# A minibinder against a putative AIM2 family protein

The target is a putative AIM2 family protein from Smittium.

Target sequence: MESENVTLASACCNRPPAVIEYTPKGEMFHLKNGLRCYITGSKDSKAAIIHSYDIFNYHPNAFHAADIFADAGFRVIMPDMFRDHPVRMEMMGDRQKIMDRLNAVGTFDNLYDDYKAVKEYLVKDEGFDKLLLAGHCWGSCMSMRFSAHDADFLGAALFHPSLVNSADFYNIQCPVILQPSMEDPDWSVEYKAITEKPFGKLCYYQRFDDMYHGWTSGRGEWYDPYIKKRADEAFANAIRGFNRILDARS

Starting binder sequence: VREKIFETIDKMFAIKAARLKHPGDMTPEDFNQKQYDVVMDLLNSPEAAEFTDEQRAFFEQQAELFRPK

Folding the sequences together gives this model.
């Protein structure tokens, strides 16, 4: 565990985000409390997703991932959790600066009220009663913890989770679509425990033994056709899982 | 095997980072050669005998992508 945590910290500190272009389909707006959000998909969608990305937050791949879910029939909101001060490429190699940013801004305690504000917007302003979570790396950690504190979420898609422990998995209150990379810990024991809960048959687990940590998020080199294909498969698994979860409630 | 894969991915990203930092200092051919050498070092290592089929397919695809012409 400690050696794996050091390895993930090294990856987070030393690996640059992909340099890639994408034109978002959605819109930027501000919640009443001033929190900037990206929103995409139809207001008539069958469910809404709170999308928590990685430490780079508003990276071209983040907008692309949100739009992939939107194209599959979901309303997607991606709040600017770092308030335009995410980890940036220029910080790569400066572990102290990166860790200071994550500890000061990117903690669940600091972001809980923001998650509640986003949920309130989806429910009260847009009228959604079916809510889902999706997260990548750090964003998976935030999604897991929000599910642990709020039972209203119907499902969570968790891509290569980081900064999590076994308790985070045990405290989730909804079905999960869990997809670690070859560099992430083996979460199969924790996954099995989740499947023993009443919602367990709705869960899905696939470890990608050919993908590095972050292949679905800011480090995803989607100009490489092999990496793009495997990222698309991970998104398809999440979409299929969400549809299965929604079908089970109808 | 996992540690060796992680080290190789780190090296591949380090070459990418160097090119991003100084884009004119590394030709596309130099970049490809450096990536190829790192991947082939892994594929020729004893650890490669323990690869899953998926791990082998990925690193072989990466070797082919970067193979010098």
């Amino acid at each position: 565990m400690e050696s794996e945590n050091v390895t993930l910290a090294s990856a987070c500190c030393n690996r640059p985000p992909a340099v890639i272009e994408y034109t978002p389909k959605g819109e930027m707006f501000h919640l009443k409390n001033g929190l900037r959000c990206y929103i995409t998909g139809s207001k008539d969608s069958k469910a809404a997703i709170i999308h928590s990305y990685d430490i780079f937050n508003y990276h071209p791949n983040a907008f692309h991932a949100a739009d992939i879910f939107a194209d599959a029939g979901f309303r997607v909101i991606m709040p600017d959790m770092f308030r335009d001060h995410p980890v940036r490429m220029e910080m790569m190699g400066d572990r102290q600066k990166i860790m200071d940013r994550l500890n000061a801004v990117g903690t669940f305690d600091n972001l809980y009220d923001d998650y509640k504000a986003v949920k309130e917007y989806l429910v009260k302003d847009e009228g959604f009663d079916k809510l889902l979570l999706a997260g990548h790396c750090w964003g998976s950690c935030m999604s897991m913890r929000f599910s642990a504190h709020d039972a209203d979420f119907l499902g969570a898609a968790l891509f290569h989770p980081s900064l999590v422990n076994s308790a985070d998995f045990y405290n989730i209150q909804c079905p999960v679509i869990l997809q670690p990379s070859m560099e992430d810990p083996d979460w199969s024991v924790e996954y099995k425990a989740i499947t023993e809960k009443p919602f367990g048959k709705l869960c899905y687990y696939q470890r990608f033994d050919d993908m590095y940590h972050g292949w679905t998020s800011g480090r995803g080199e989607w100009y490489d056709p092999y990496i793009k294909k495997r990222a698309d498969e991970a998104f398809a698994n999440a979409i299929r899982g969400f549809n299965r979860i929604l079908d089970a409630r109808s | 095997v996992r540690e060796k894969i992680f080290e190789t991915i780190d090296k591949m990203f380090a070459i990418k980072a160097a090119r991003l930092k100084h884009p004119g200092d590394m030709t596309p051919e130099d970049f490809n050669q450096k990536q190829y050498d790192v991947v082939m070092d892994l594929l020729n290592s004893p650890e490669a005998a323990e690869f899953t089929d998926e791990q082998r397919a990925f690193f072989e695809q990466q070797a082919e992508l970067f193979r010098p012409k």

Nothing here has been assayed: all structures and effects on binding are model predictions.

## The contacts at target E221 and D224

The first mutant, K16N, is predicted to bind far more weakly than the starting design. Binder K16, on helix 1, lies against target E221 and forms a salt bridge with it. Asparagine is shorter and uncharged, so it probably cannot sustain that pairing, and the model finds no reliable placement for the mutant.

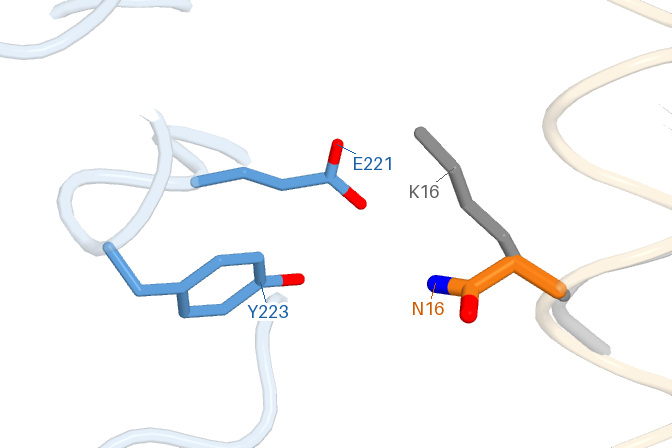
K16N overlaid on the earlier pose near target E221 and Y223, with the old side chain gray, the new one orange and target residues blue. In every panel, a dashed line is a polar contact in that particular model; some don't hold up in repeat predictions, and the text doesn't count them.

Our model suggests that L65I greatly hinders recognition of the target. Binder L65, on helix 4, only grazes target D224, yet the isoleucine mutant cannot be docked with confidence. So faint a contact does not explain the loss, though isoleucine's branch next to the backbone may suit the helix less well.

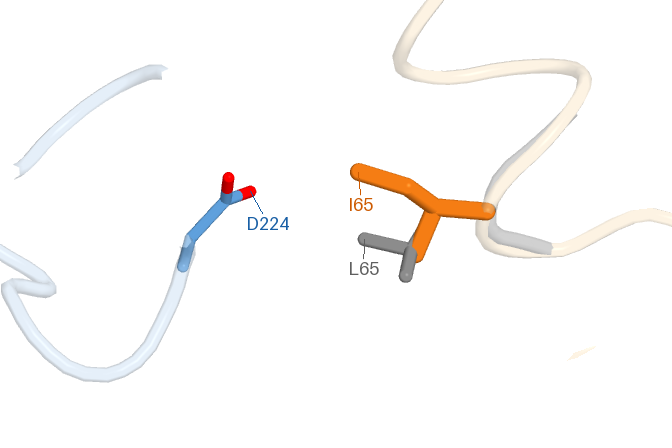
L65I overlaid on the earlier pose beside target D224.

With L65Y, the binder's predicted hold on the target tightens. Tyrosine rests against target D224, which leucine scarcely reaches, so the larger ring plausibly adds useful contact surface. This mutant becomes the best design so far.

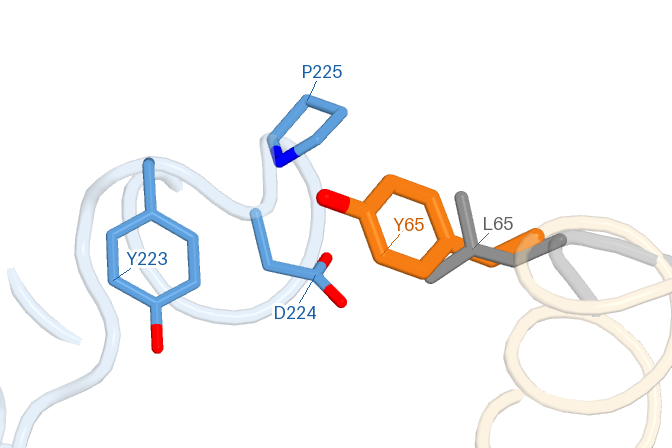
L65Y beside target Y223, D224 and P225.

## The binding faces of helices 1 and 4

Per the model, binding after R2A+F13R falls far below that of the best design so far. Binder R2 hydrogen-bonds to the backbone of target E183, while binder F13 nestles against target R15, P16, Y212 and R219. The mutant has no dependable pose. Swapping an aromatic ring for a positive charge beside two arginines looks unfavorable, but either replacement could be responsible.

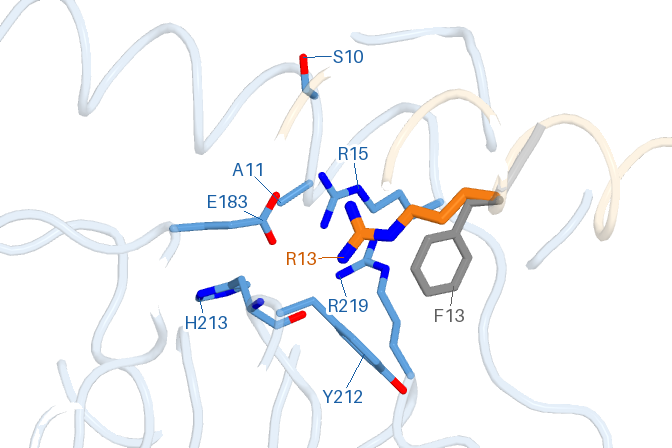
F13R overlaid on the earlier pose near target R15, Y212 and R219.

The F58V mutant is expected to bind far more weakly than the best design so far. From helix 4, binder F58 spans target D210, M211, Y226 and I227. With valine, no convincing complex emerges, perhaps because a short, branched side chain cannot cover this largely hydrophobic patch.

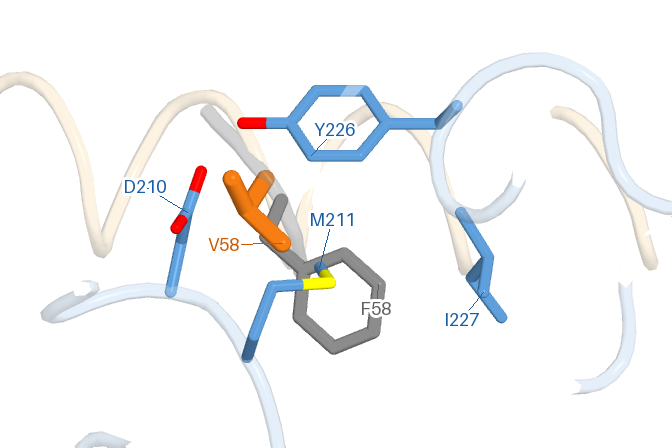
F58V overlaid on the earlier pose near target D210, M211, Y226 and I227.

The model suggests that F6I+L20R severely impairs recognition. Binder F6 sits against target T7 and E183, and binder L20 against the nonpolar target residues P16, V19 and M89. The mutant's placement is uncertain. Arginine seems a poor match for that greasy surface, although its effect cannot be separated from the loss of the ring at position 6.

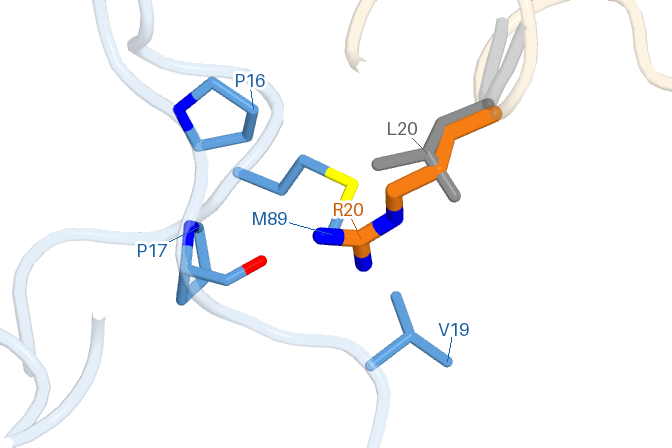
L20R overlaid on the earlier pose near target P16, V19 and M89.

With F6Q+Q55H, the computed hold loosens greatly. The pair removes the binder ring lying on target T7 and E183, along with a glutamine that touches target D209 and hydrogen-bonds to its backbone. Both helices change at once, and there is no trustworthy pose to show which matters more.

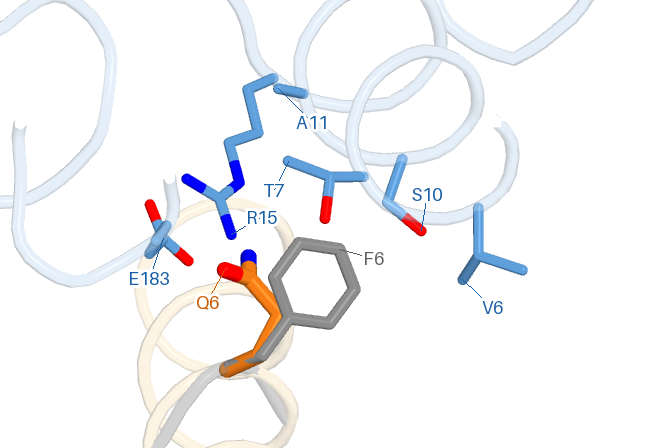
F6Q overlaid on the earlier pose near target T7, R15 and E183.

Modelled binding after R2M drops far below that of the best design so far. Methionine would relieve the like-charge pairing of binder R2 with target R207, but its side chain cannot donate a hydrogen bond to the backbone of target E183. The mutant is not placed reliably, which suggests that the polar contact matters in this design.

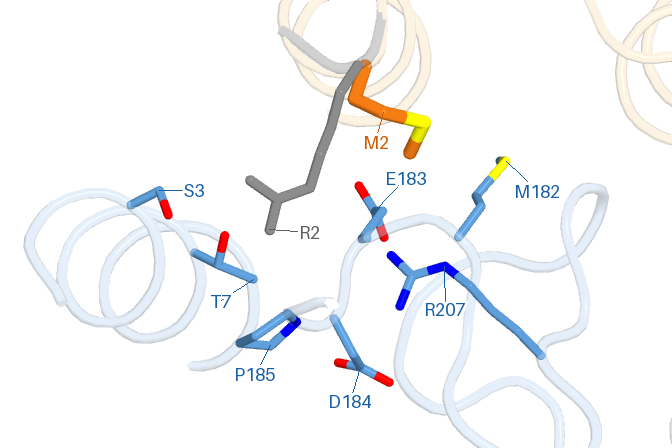
R2M overlaid on the earlier pose near target E183, D184 and R207.

The F58M mutant is predicted to bind far more weakly than the best design so far, which still carries only L65Y. Methionine is hydrophobic and longer than valine, yet it too yields no credible complex. In this background, the patch around target M211, Y226 and I227 may need the broad, rigid surface of a ring.

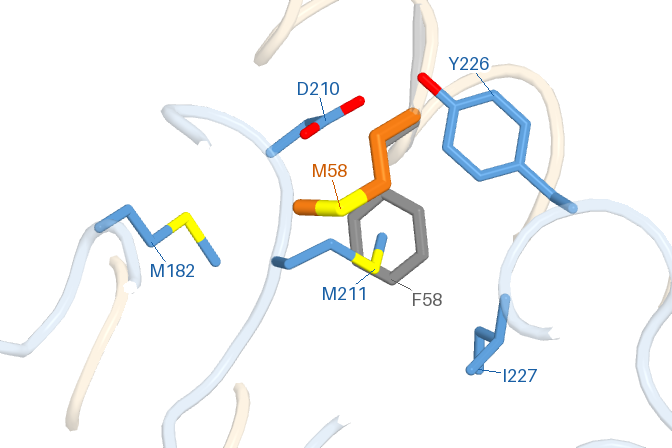
F58M overlaid on the earlier pose near target M211, Y226 and I227.

## Around target E183 and D224

Our model suggests that F6H+Q61H enhances recognition. Binder H6 stays against target T7 and now hydrogen-bonds to target E183. Binder H61 preserves the hydrogen bond to target D224 and the contact with Y226, and also presses against D224. Histidine offers both a ring and hydrogen-bonding nitrogens, which may suit these acidic neighbors, though neither replacement is tested alone.

Elsewhere, binder F58 loses contact with target Y226, and binder Q62 loses its hydrogen bond to target D224. Both histidines are carried forward with L65Y.

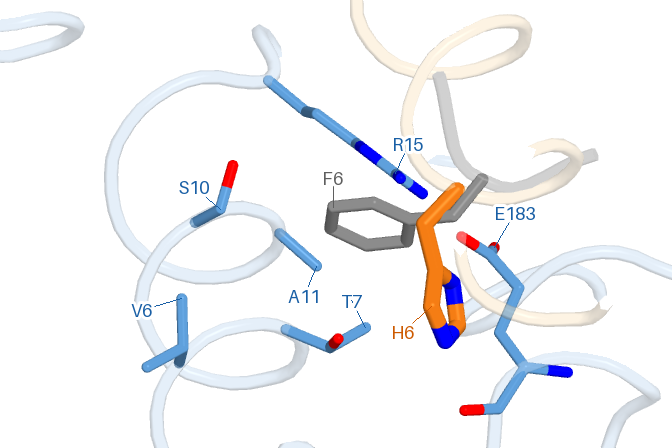
F6H near target T7, R15 and E183.

With R2E, the predicted hold loosens sharply. In the best design so far, binder R2 leans on target E183 and hydrogen-bonds to the backbone of D184. Glutamate makes no lasting contact, the binder shifts, and a backbone-to-backbone hydrogen bond between binder Q55 and target D209 disappears. Repulsion from target E183 and D184 is a likely cause, despite the positive R207 nearby.

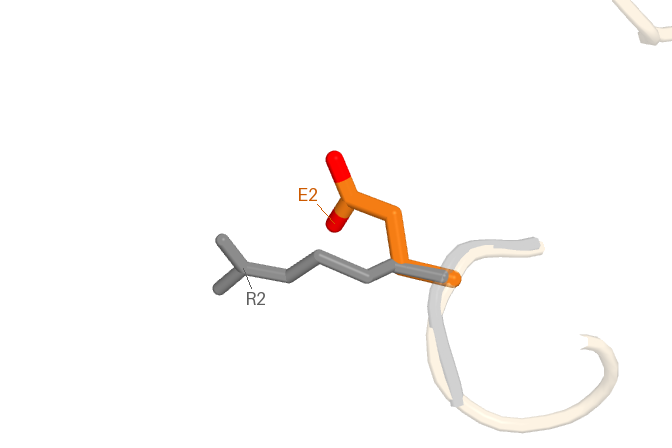
R2E with the old binder overlaid on the new pose, and no target residue near enough to be drawn.

Per the model, binding after R2Y stays about level with the best design so far. Tyrosine still lies against target E183 and hydrogen-bonds to that residue's backbone. A neutral side chain making similar contacts can apparently stand in for the charged one. The design keeps R2.

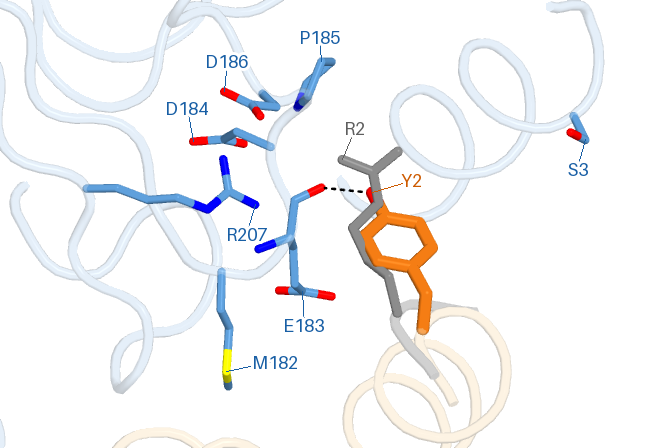
R2Y near target E183, D184 and R207.

## Target D209 and the neighboring hydrophobic patch

The E54N mutant is predicted to bind more tightly than the best design so far. Binder E54 lies against target D209 and D210, bringing negative charges together. Asparagine keeps both contacts and adds a hydrogen bond to D209, probably turning a repulsion into a favorable pairing.

The neighbors adjust too. Binder T52 now touches target D209, binder Q55 trades one hydrogen bond to the D209 backbone for another, and binder F58 regains target Y226 while leaving Y212. Farther away, binder R2 comes off target E183. E54N is carried forward.

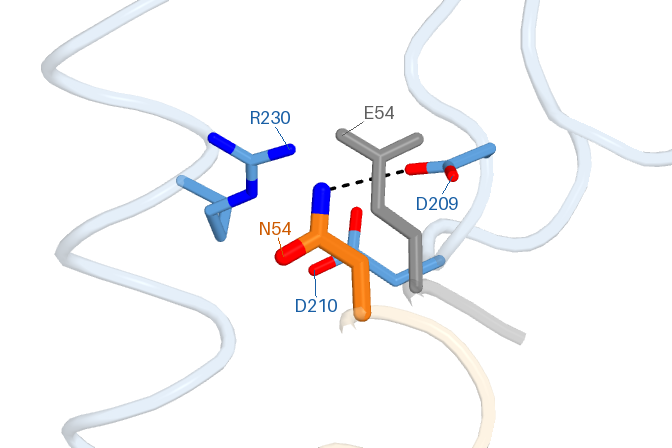
E54N near target D209, D210 and R230.

The model suggests that R2L+F58Y has little effect on recognition. Binder R2 now forms a salt bridge with target E4, whereas leucine only brushes target M182 and R207. Binder Y58 keeps the ring's contacts with target M211, Y226 and I227 and adds a backbone hydrogen bond to Y226. The replacements may each be neutral or may offset one another, and neither is kept.

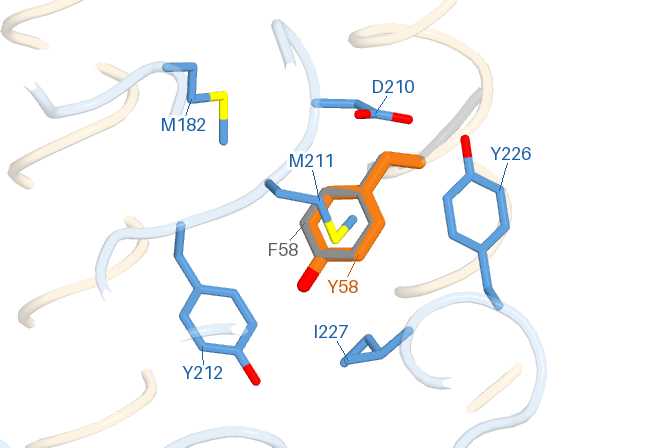
F58Y near target M211, Y226 and I227.

With F58M on the current background, the predicted hold is essentially unchanged. Methionine covers target M211, Y226 and I227 as phenylalanine does and also reaches D210, while binder N54 gains a backbone hydrogen bond to target Y226. The same replacement is very costly before F6H, Q61H and E54N are present, so a better-supported interface may depend less on this ring. F58 stays.

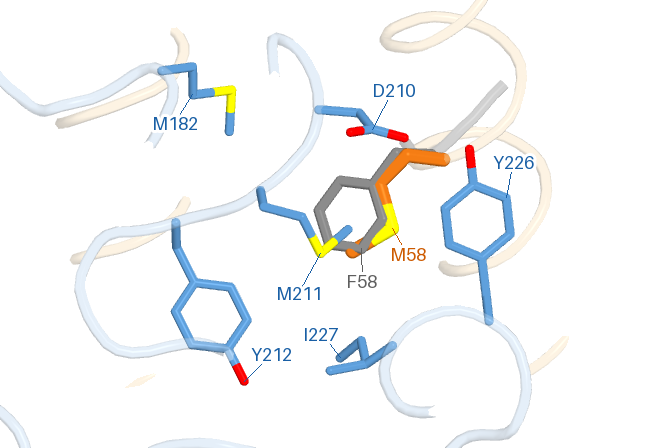
F58M near target D210, M211, Y226 and I227.

Computed binding after Q55H moves down relative to the best design so far. Binder Q55 hydrogen-bonds to the backbone of target D209. Histidine touches D209 and hydrogen-bonds to it, but the bond to its backbone is gone, and binder T52 no longer rests on it. The geometry of this network may matter more than simply having a hydrogen bond, and Q55 is retained.

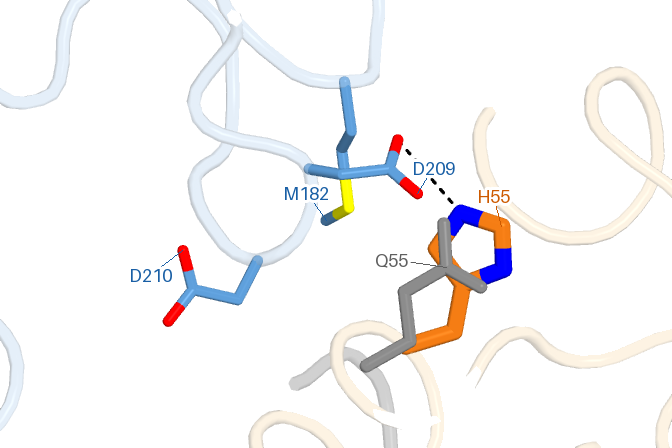
Q55H near target M182, D209 and D210.

## The interface as a whole

The best design overall carries F6H+E54N+Q61H+L65Y. It is predicted to bind far better than the start, with a confidently modelled interface.

Final binder sequence: VREKIHETIDKMFAIKAARLKHPGDMTPEDFNQKQYDVVMDLLNSPEAAEFTDNQRAFFEHQAEYFRPK

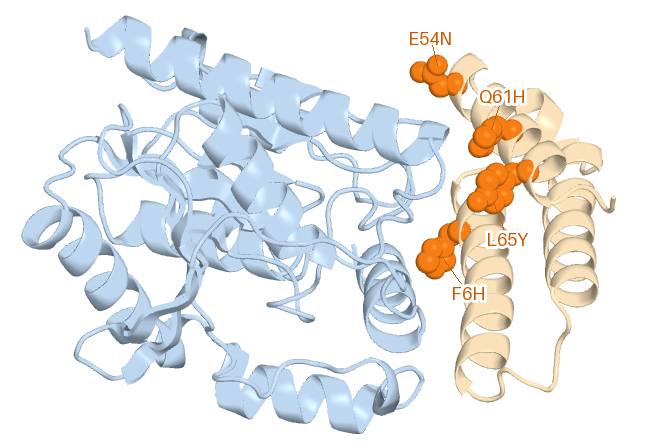
The final complex, with the target pale blue, the binder pale orange and the side chains that differ from the start as orange spheres.

On helix 1, the predictions favor a nonpolar face supported by polar contacts. Binder I5, I9, F13, A17 and L20 cover a surface that includes target M182, Y212, P16, V19 and M89. Binder D10 and K16 form salt bridges with target R15 and E221, respectively, and binder H6 hydrogen-bonds to target E183. Of these positions, only 16 is tested alone, and lysine is strongly preferred over asparagine. Position 2 accepts arginine or tyrosine, and in the final background also leucine paired with F58Y.

On helix 4, they favor neutral hydrogen-bonding side chains facing the target's aspartates: N54 and Q55 at target D209, and H61 and Q62 at target D224, with the ring of Y65 alongside. Position 58 calls for a large hydrophobic side chain over target M211, Y226 and I227. Phenylalanine serves throughout, while methionine is tolerated only in the later background.

The predictions argue against glutamate at binder positions 2 and 54, valine at 58, isoleucine at 65, histidine at 55 and, at least in the early background, methionine at 2. Arginine at 13 or 20 and isoleucine or glutamine at 6 also look risky, though that evidence comes only from paired replacements.